Designing a minibinder against a SnoaL-like protein from Saccharibacillus

The target, a SnoaL-like domain-containing protein: MEKHDHIPAAERKKNMTESRFETAEELAQRQLDCYNAHDLEGFLDVYAEDAKLYVLPGGTLIAEGREQMRERYRTRFELDKVQAKLVNRMVLGSRVIDHEHVTRAGSDAVTQAAAIYDTHSGRITAAWFVSE

The starting binder, 93 residues long: SEEEELKKIAKKLYQIVSNPEELKKYTEEELRELLKEYQKLLAKYEKKFEEEKDDMSEEERERMETLLWVLREGIKRLLRRINGGDDEDDNIQ

The site has two parts. Binder helices 1 and 4 meet the target's helical stretch around T75 and L79, while the binder's tail reaches between target helices and strands, toward Y35, E100 and F129. All structures and binding effects here are computed, not measured. Substitutions always refer to the binder, and the starting design is the first running best.

Trial 1 is Y14L+Q93M. Y14 rests against target L79, and Q93 hydrogen-bonds to target Q31, E100 and Y117. After these substitutions, the binder is predicted to lose affinity, and it cannot be placed reliably. Methionine cannot reproduce the amide's hydrogen bonds, a plausible cause, though Y14L may contribute.

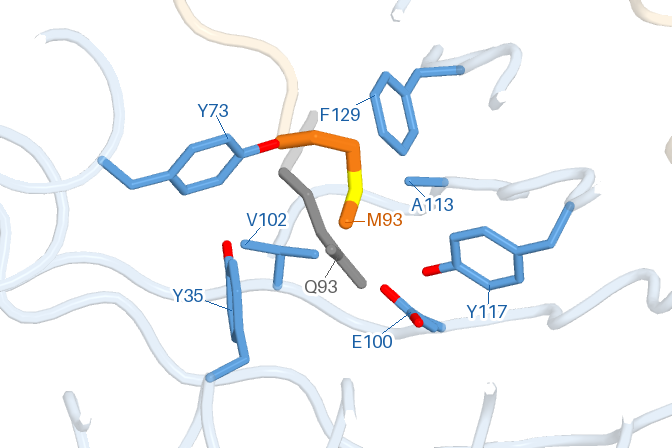
Q93M near target Y35, E100 and Y117, with the old side chain gray, the new one orange and target residues blue. These views use one predicted model apiece and draw its polar contacts as dashes; the text counts only contacts that most of the models share.

Trial 2 is R77I+N91S. R77 forms a salt bridge with target D80, and N91 lies against target T111. The modelled binder holds the target less firmly. No dependable pose emerges, perhaps because isoleucine cannot pair with aspartate.

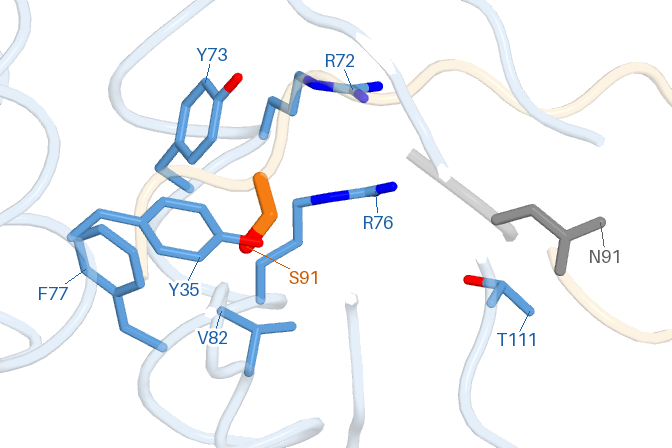
N91S overlaid on the earlier pose, with target R76 and T111.

Trial 3, R77Y+E88L, replaces the same arginine and a glutamate touching target V55. The pair is predicted to impair binding. The pose is again uncertain, and the missing arginine is the common thread.

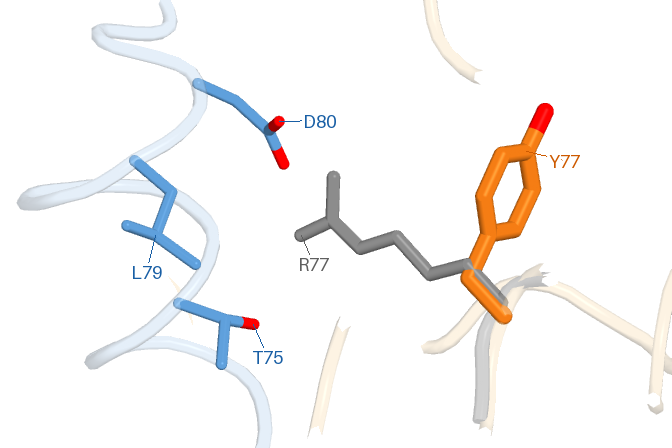
R77Y overlaid on the earlier pose, with target T75, L79 and D80.

Trial 4, K44R+R80K, changes residues with no lasting target contact. With both in place, the binder is expected to match the running best, and they are not kept. Neither new side chain engages the target, and binder E88 leaves target V55 at no evident cost.

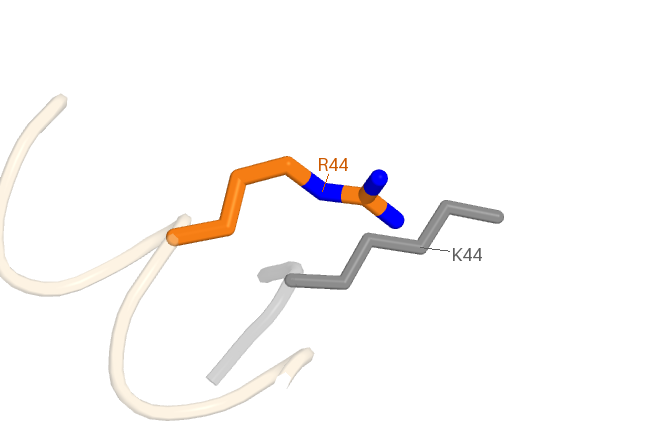
K44R, with no target residue near enough to draw.

Trial 5 is V70Q+G74I. V70 touches target L79, while G74 makes no stable contact. The prediction is a large gain in affinity, and this becomes the running best. Q70 stays against target L79 and hydrogen-bonds to the backbone of target E78, while I74 adds nonpolar surface against that leucine. Binder Y14 also gains a bond to the target A105 backbone. Enclosing the leucine beside a polar anchor probably explains the gain, though the substitutions cannot be credited separately.

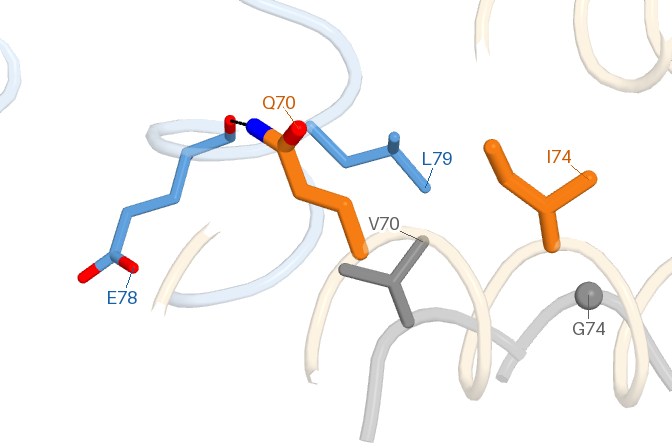
V70Q+G74I with target E78 and L79.

Trial 6 is W69A+I92Y. W69 lies across target R74, T75 and E78, and I92 nestles against target V55, F129, V130 and S131. The modelled binder holds the target far less firmly. A69 loses the ring's contacts, Y92 loses target V130 and S131, and binder Q70 gives up its backbone bond. Too little bulk at 69 or too much at 92 could be responsible.

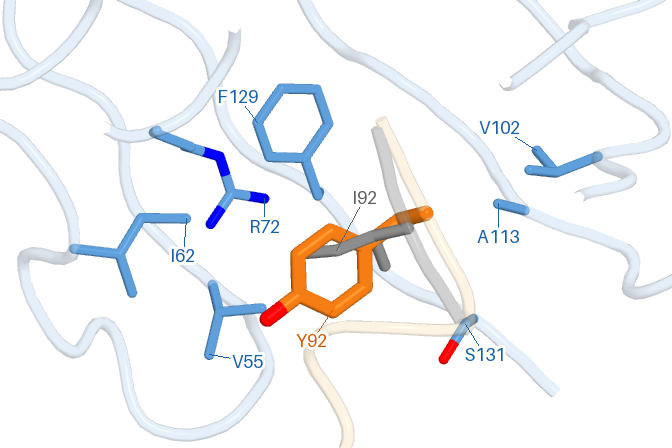
I92Y with target V55, F129 and S131.

Trial 7 is E73D+R77Q. E73 only grazes target T75 and L79, while R77 pairs with target D80. The substitutions are predicted to impair binding severely, leaving no trustworthy pose. Glutamine is polar but neutral, so the lost charge is a likely factor.

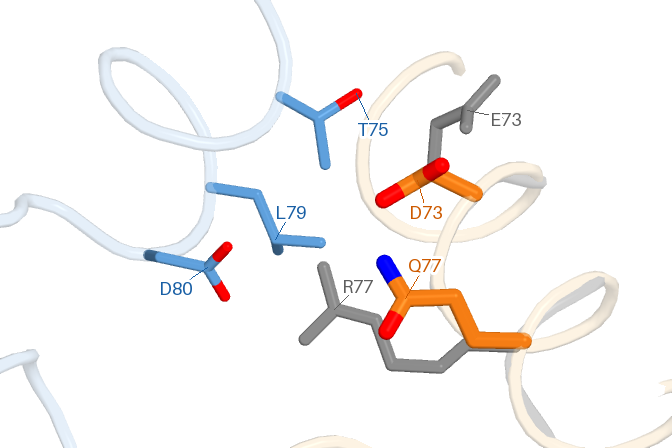
E73D+R77Q overlaid on the earlier pose, with target T75, L79 and D80.

Trial 8, W69Y+Q70H, changes the ring over target T75 and the amide bonded to the target E78 backbone. This binder is expected to underperform the running best by a wide margin, and its placement is unresolved. Tyrosine is still aromatic, so suspicion leans toward histidine's different reach and geometry.

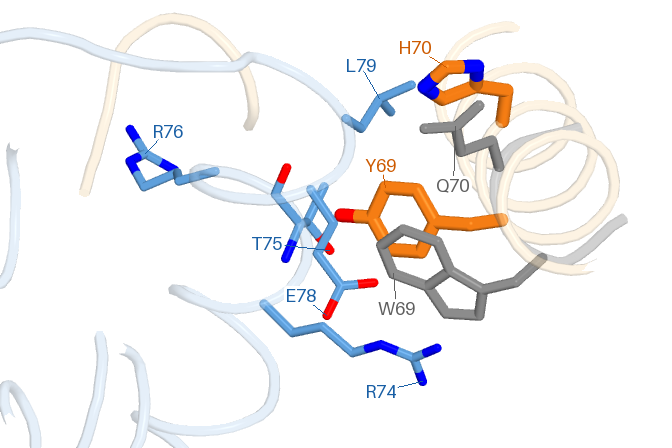
W69Y+Q70H overlaid on the earlier pose, with target R74, T75, E78 and L79.

Trial 9, Q70I+I92L, replaces that amide and the isoleucine against target V55 and F129. A large loss in affinity is predicted, with no reliable pose. I70 has no side-chain hydrogen-bond donor, and leucine's different branching may also fit poorly.

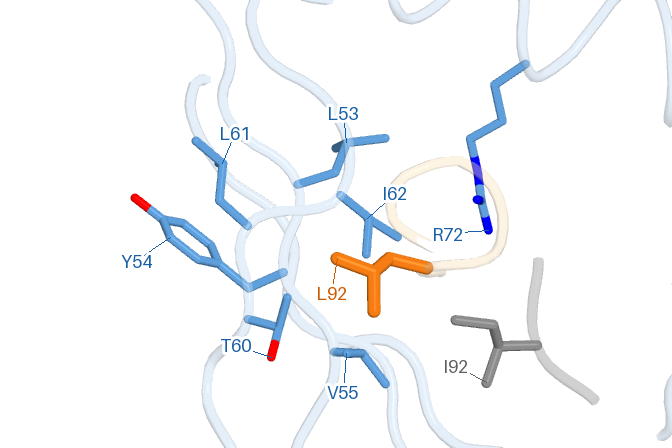
I92L overlaid on the earlier pose, with target V55, I62 and R72.

Trial 10, Q70P+R77H, changes the partners of target E78 and D80. The modelled binder holds the target much less firmly and finds no convincing placement. Proline probably distorts helix 4, and histidine is shorter than arginine and mostly neutral.

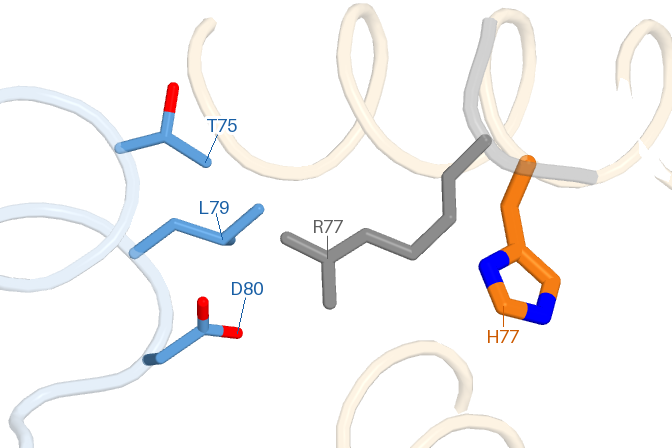
R77H overlaid on the earlier pose, with target T75, L79 and D80.

Trial 11 is Y14H+N91T. Y14 touches target L79 and hydrogen-bonds to target D80 and the A105 backbone, while N91 sits against target T111. The pair is predicted to impair binding greatly. H14 keeps the bond to target D80, and T91 bonds to target T111 and S131. However, binder I92 and Q93 lose backbone bonds to target R76 and R72 respectively, which suggests a less well seated tail.

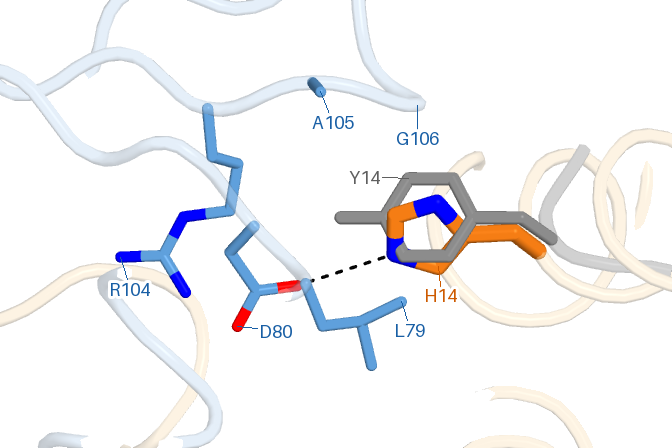
Y14H with target L79, D80 and A105.

Trial 12 is S18W+D90Y. Both original residues brush target R104, and D90 also skims target R76. The binder is expected to underperform the running best. W18 reaches target L79, K81 and A105, and Y90 lies against target R104, but binder Y14 and Q70 lose their hydrogen bonds. The added bulk seems to displace more useful contacts.

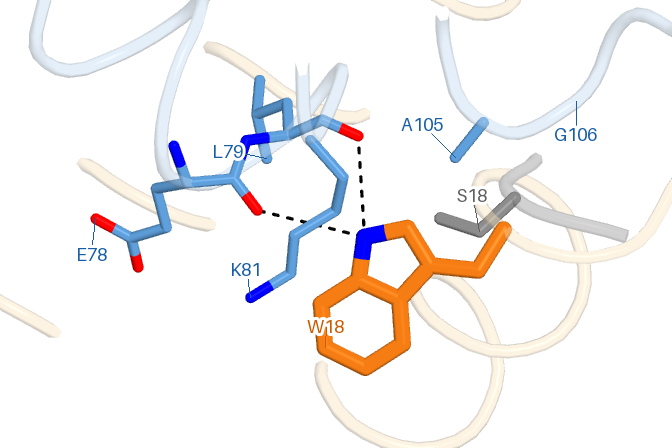
S18W with target L79, K81 and A105, the old binder overlaid on the new pose.

Trial 13, Y14F+R77A, changes two residues that both bond to target D80. The predicted loss in affinity is large, and no pose is dependable. Neither replacement offers that aspartate a polar partner, which may be the reason.

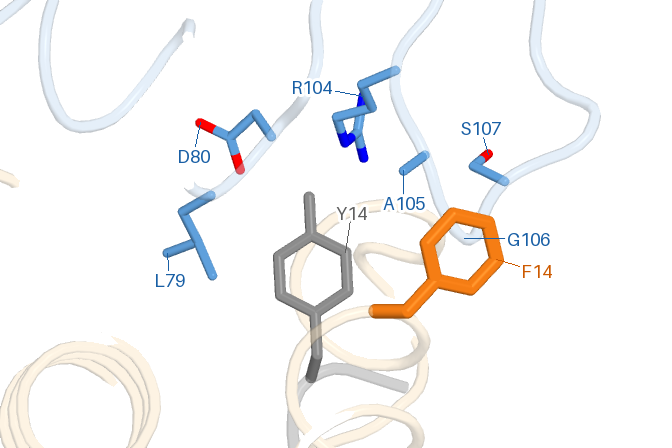
Y14F overlaid on the earlier pose, with target L79, D80 and A105.

Trial 14, W69L+R77H, replaces the ring over target T75 and the arginine paired with target D80. The modelled binder holds the target far less firmly. L69 moves to target Q68 and E71, and H77 makes only a hydrogen bond in place of the salt bridge. Helix 4 appears to slip, bringing binder R80 near the like charges of target R76 and R104.

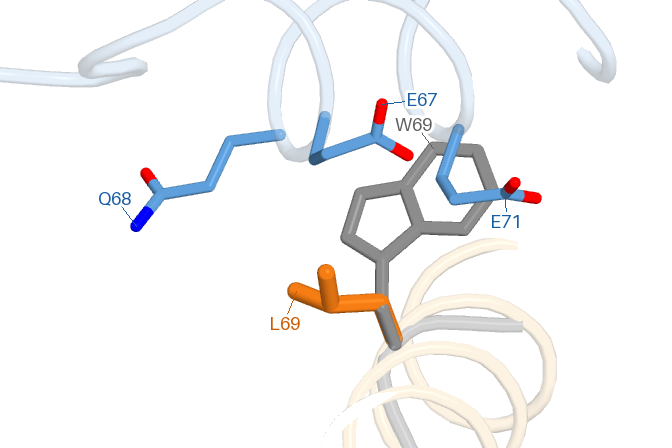
W69L with target E67, Q68 and E71, the old binder overlaid on the new pose.

Trial 15 is S18Q+W69D. S18 lightly touches target R104, and W69 covers target R74, T75 and E78. The pair is predicted to impair binding. Q18 merely skims the target's R104 loop. D69 gains a salt bridge with target R74, apparently too little to repay the lost ring contacts and binder Q70's lost backbone bond.

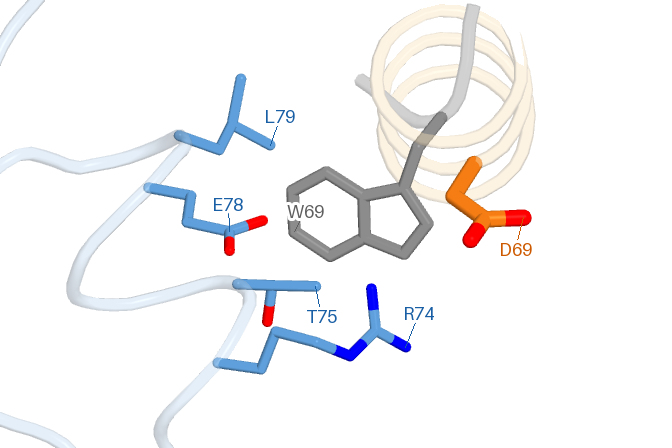
W69D with target R74, T75, E78 and L79.

Trial 16, Y14F+W69F, changes the tyrosine bonded to target D80 and A105 and the same tryptophan. The binder is expected to outbind the running best, and takes its place. F14 gives up those hydrogen bonds but sits against target L79, A105 and G106, while F69 preserves the tryptophan's contacts. Binder S18 also settles against target G106. The hydroxyl seems dispensable here, pointing to R77A as the likelier problem in trial 13.

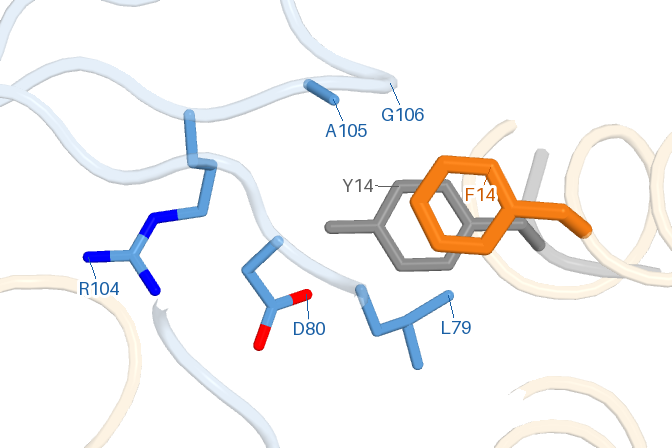
Y14F with target L79, A105 and G106.

Trial 17, S18A+N91L, changes residues resting against target G106 and T111 respectively. The prediction is parity in affinity, so the running best stands. A18 keeps its contact, while L91 only brushes target T111 and its surroundings. Neither original polar side chain seems essential.

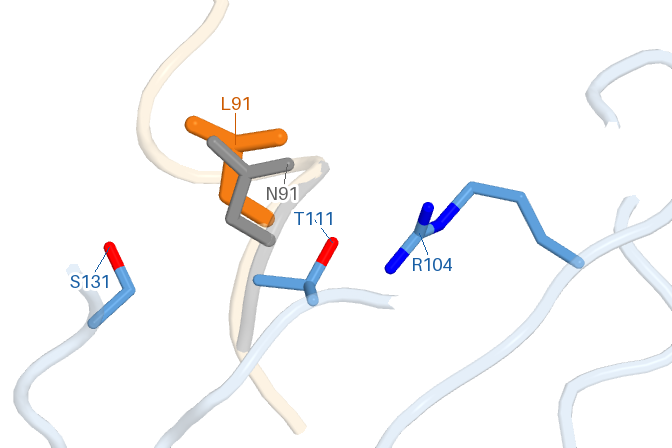
N91L with target R104, T111 and S131.

Trial 18, I9L+Q15H, changes helix 1 residues with no persistent target contact. The modelled binder holds the target more firmly and becomes the running best. Neither new residue engages the target, but binder N19 gains a hydrogen bond to the target G106 backbone. A small repositioning of the helix is possible, though the contacts do not settle the cause.

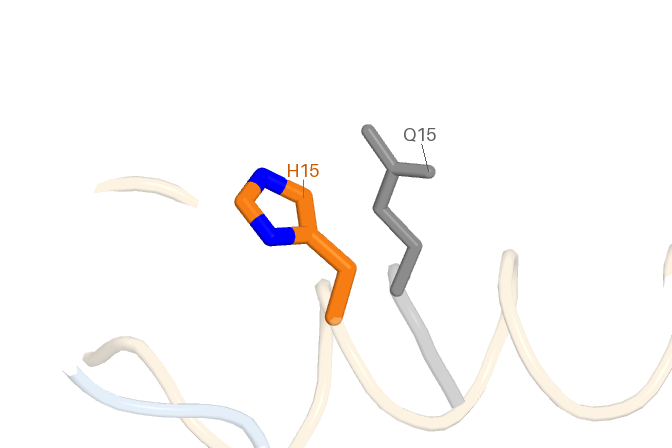
Q15H, with no target residue near enough to draw.

Trial 19 is F69E+N91H. F69 lies across target R74, T75 and E78, and N91 touches target T111 and makes a backbone bond with it. The pair is predicted to impair binding severely. H91 preserves those contacts. E69 forms a salt bridge with target R74 but leaves target T75 and E78, and binder E73 loses its bond to target T75. As in trial 15, an ion pair seems a poor exchange for a ring.

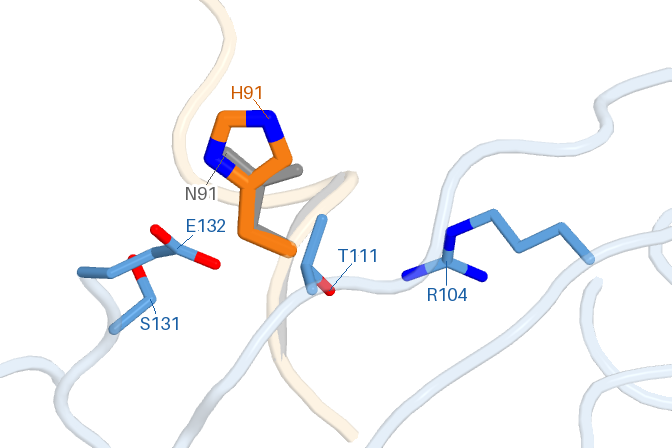
N91H with target R104, T111 and S131.

The best design overall comes from trial 18 and carries I9L+Y14F+Q15H+W69F+V70Q+G74I. It is predicted to bind far better than the start, with a confidently modelled interface.

Its sequence: SEEEELKKLAKKLFHIVSNPEELKKYTEEELRELLKEYQKLLAKYEKKFEEEKDDMSEEERERMETLLFQLREIIKRLLRRINGGDDEDDNIQ

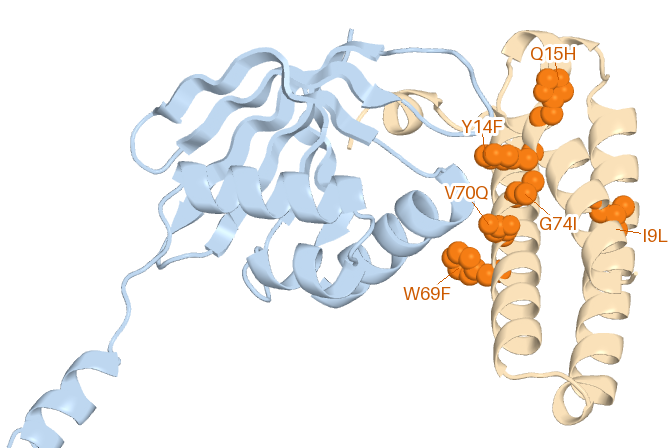
The final complex, with the target pale blue, the binder pale orange and side chains changed from the start as orange spheres.

The predictions favor a binder that surrounds target L79 with F14, Q70 and I74, with the glutamine also bonding to the target E78 backbone. They favor phenylalanine or tryptophan at binder position 69, across target R74, T75 and E78, and arginine at 77, opposite target D80. Beside target G106, a small residue at binder position 18 works, with N19 bonding to the target backbone.

In the tail, the favored design retains D89 against target R72 and R76, nonpolar I92 against target F129, and Q93 bonded to target Q31, E100 and Y117. The predictions argue against small, aliphatic or acidic residues at 69, added bulk at 18 and 90, and replacing binder Q70, R77, I92 or Q93. Because every trial pairs substitutions, these preferences remain inferences, firmest where a pattern recurs, as at 69, 70 and 77.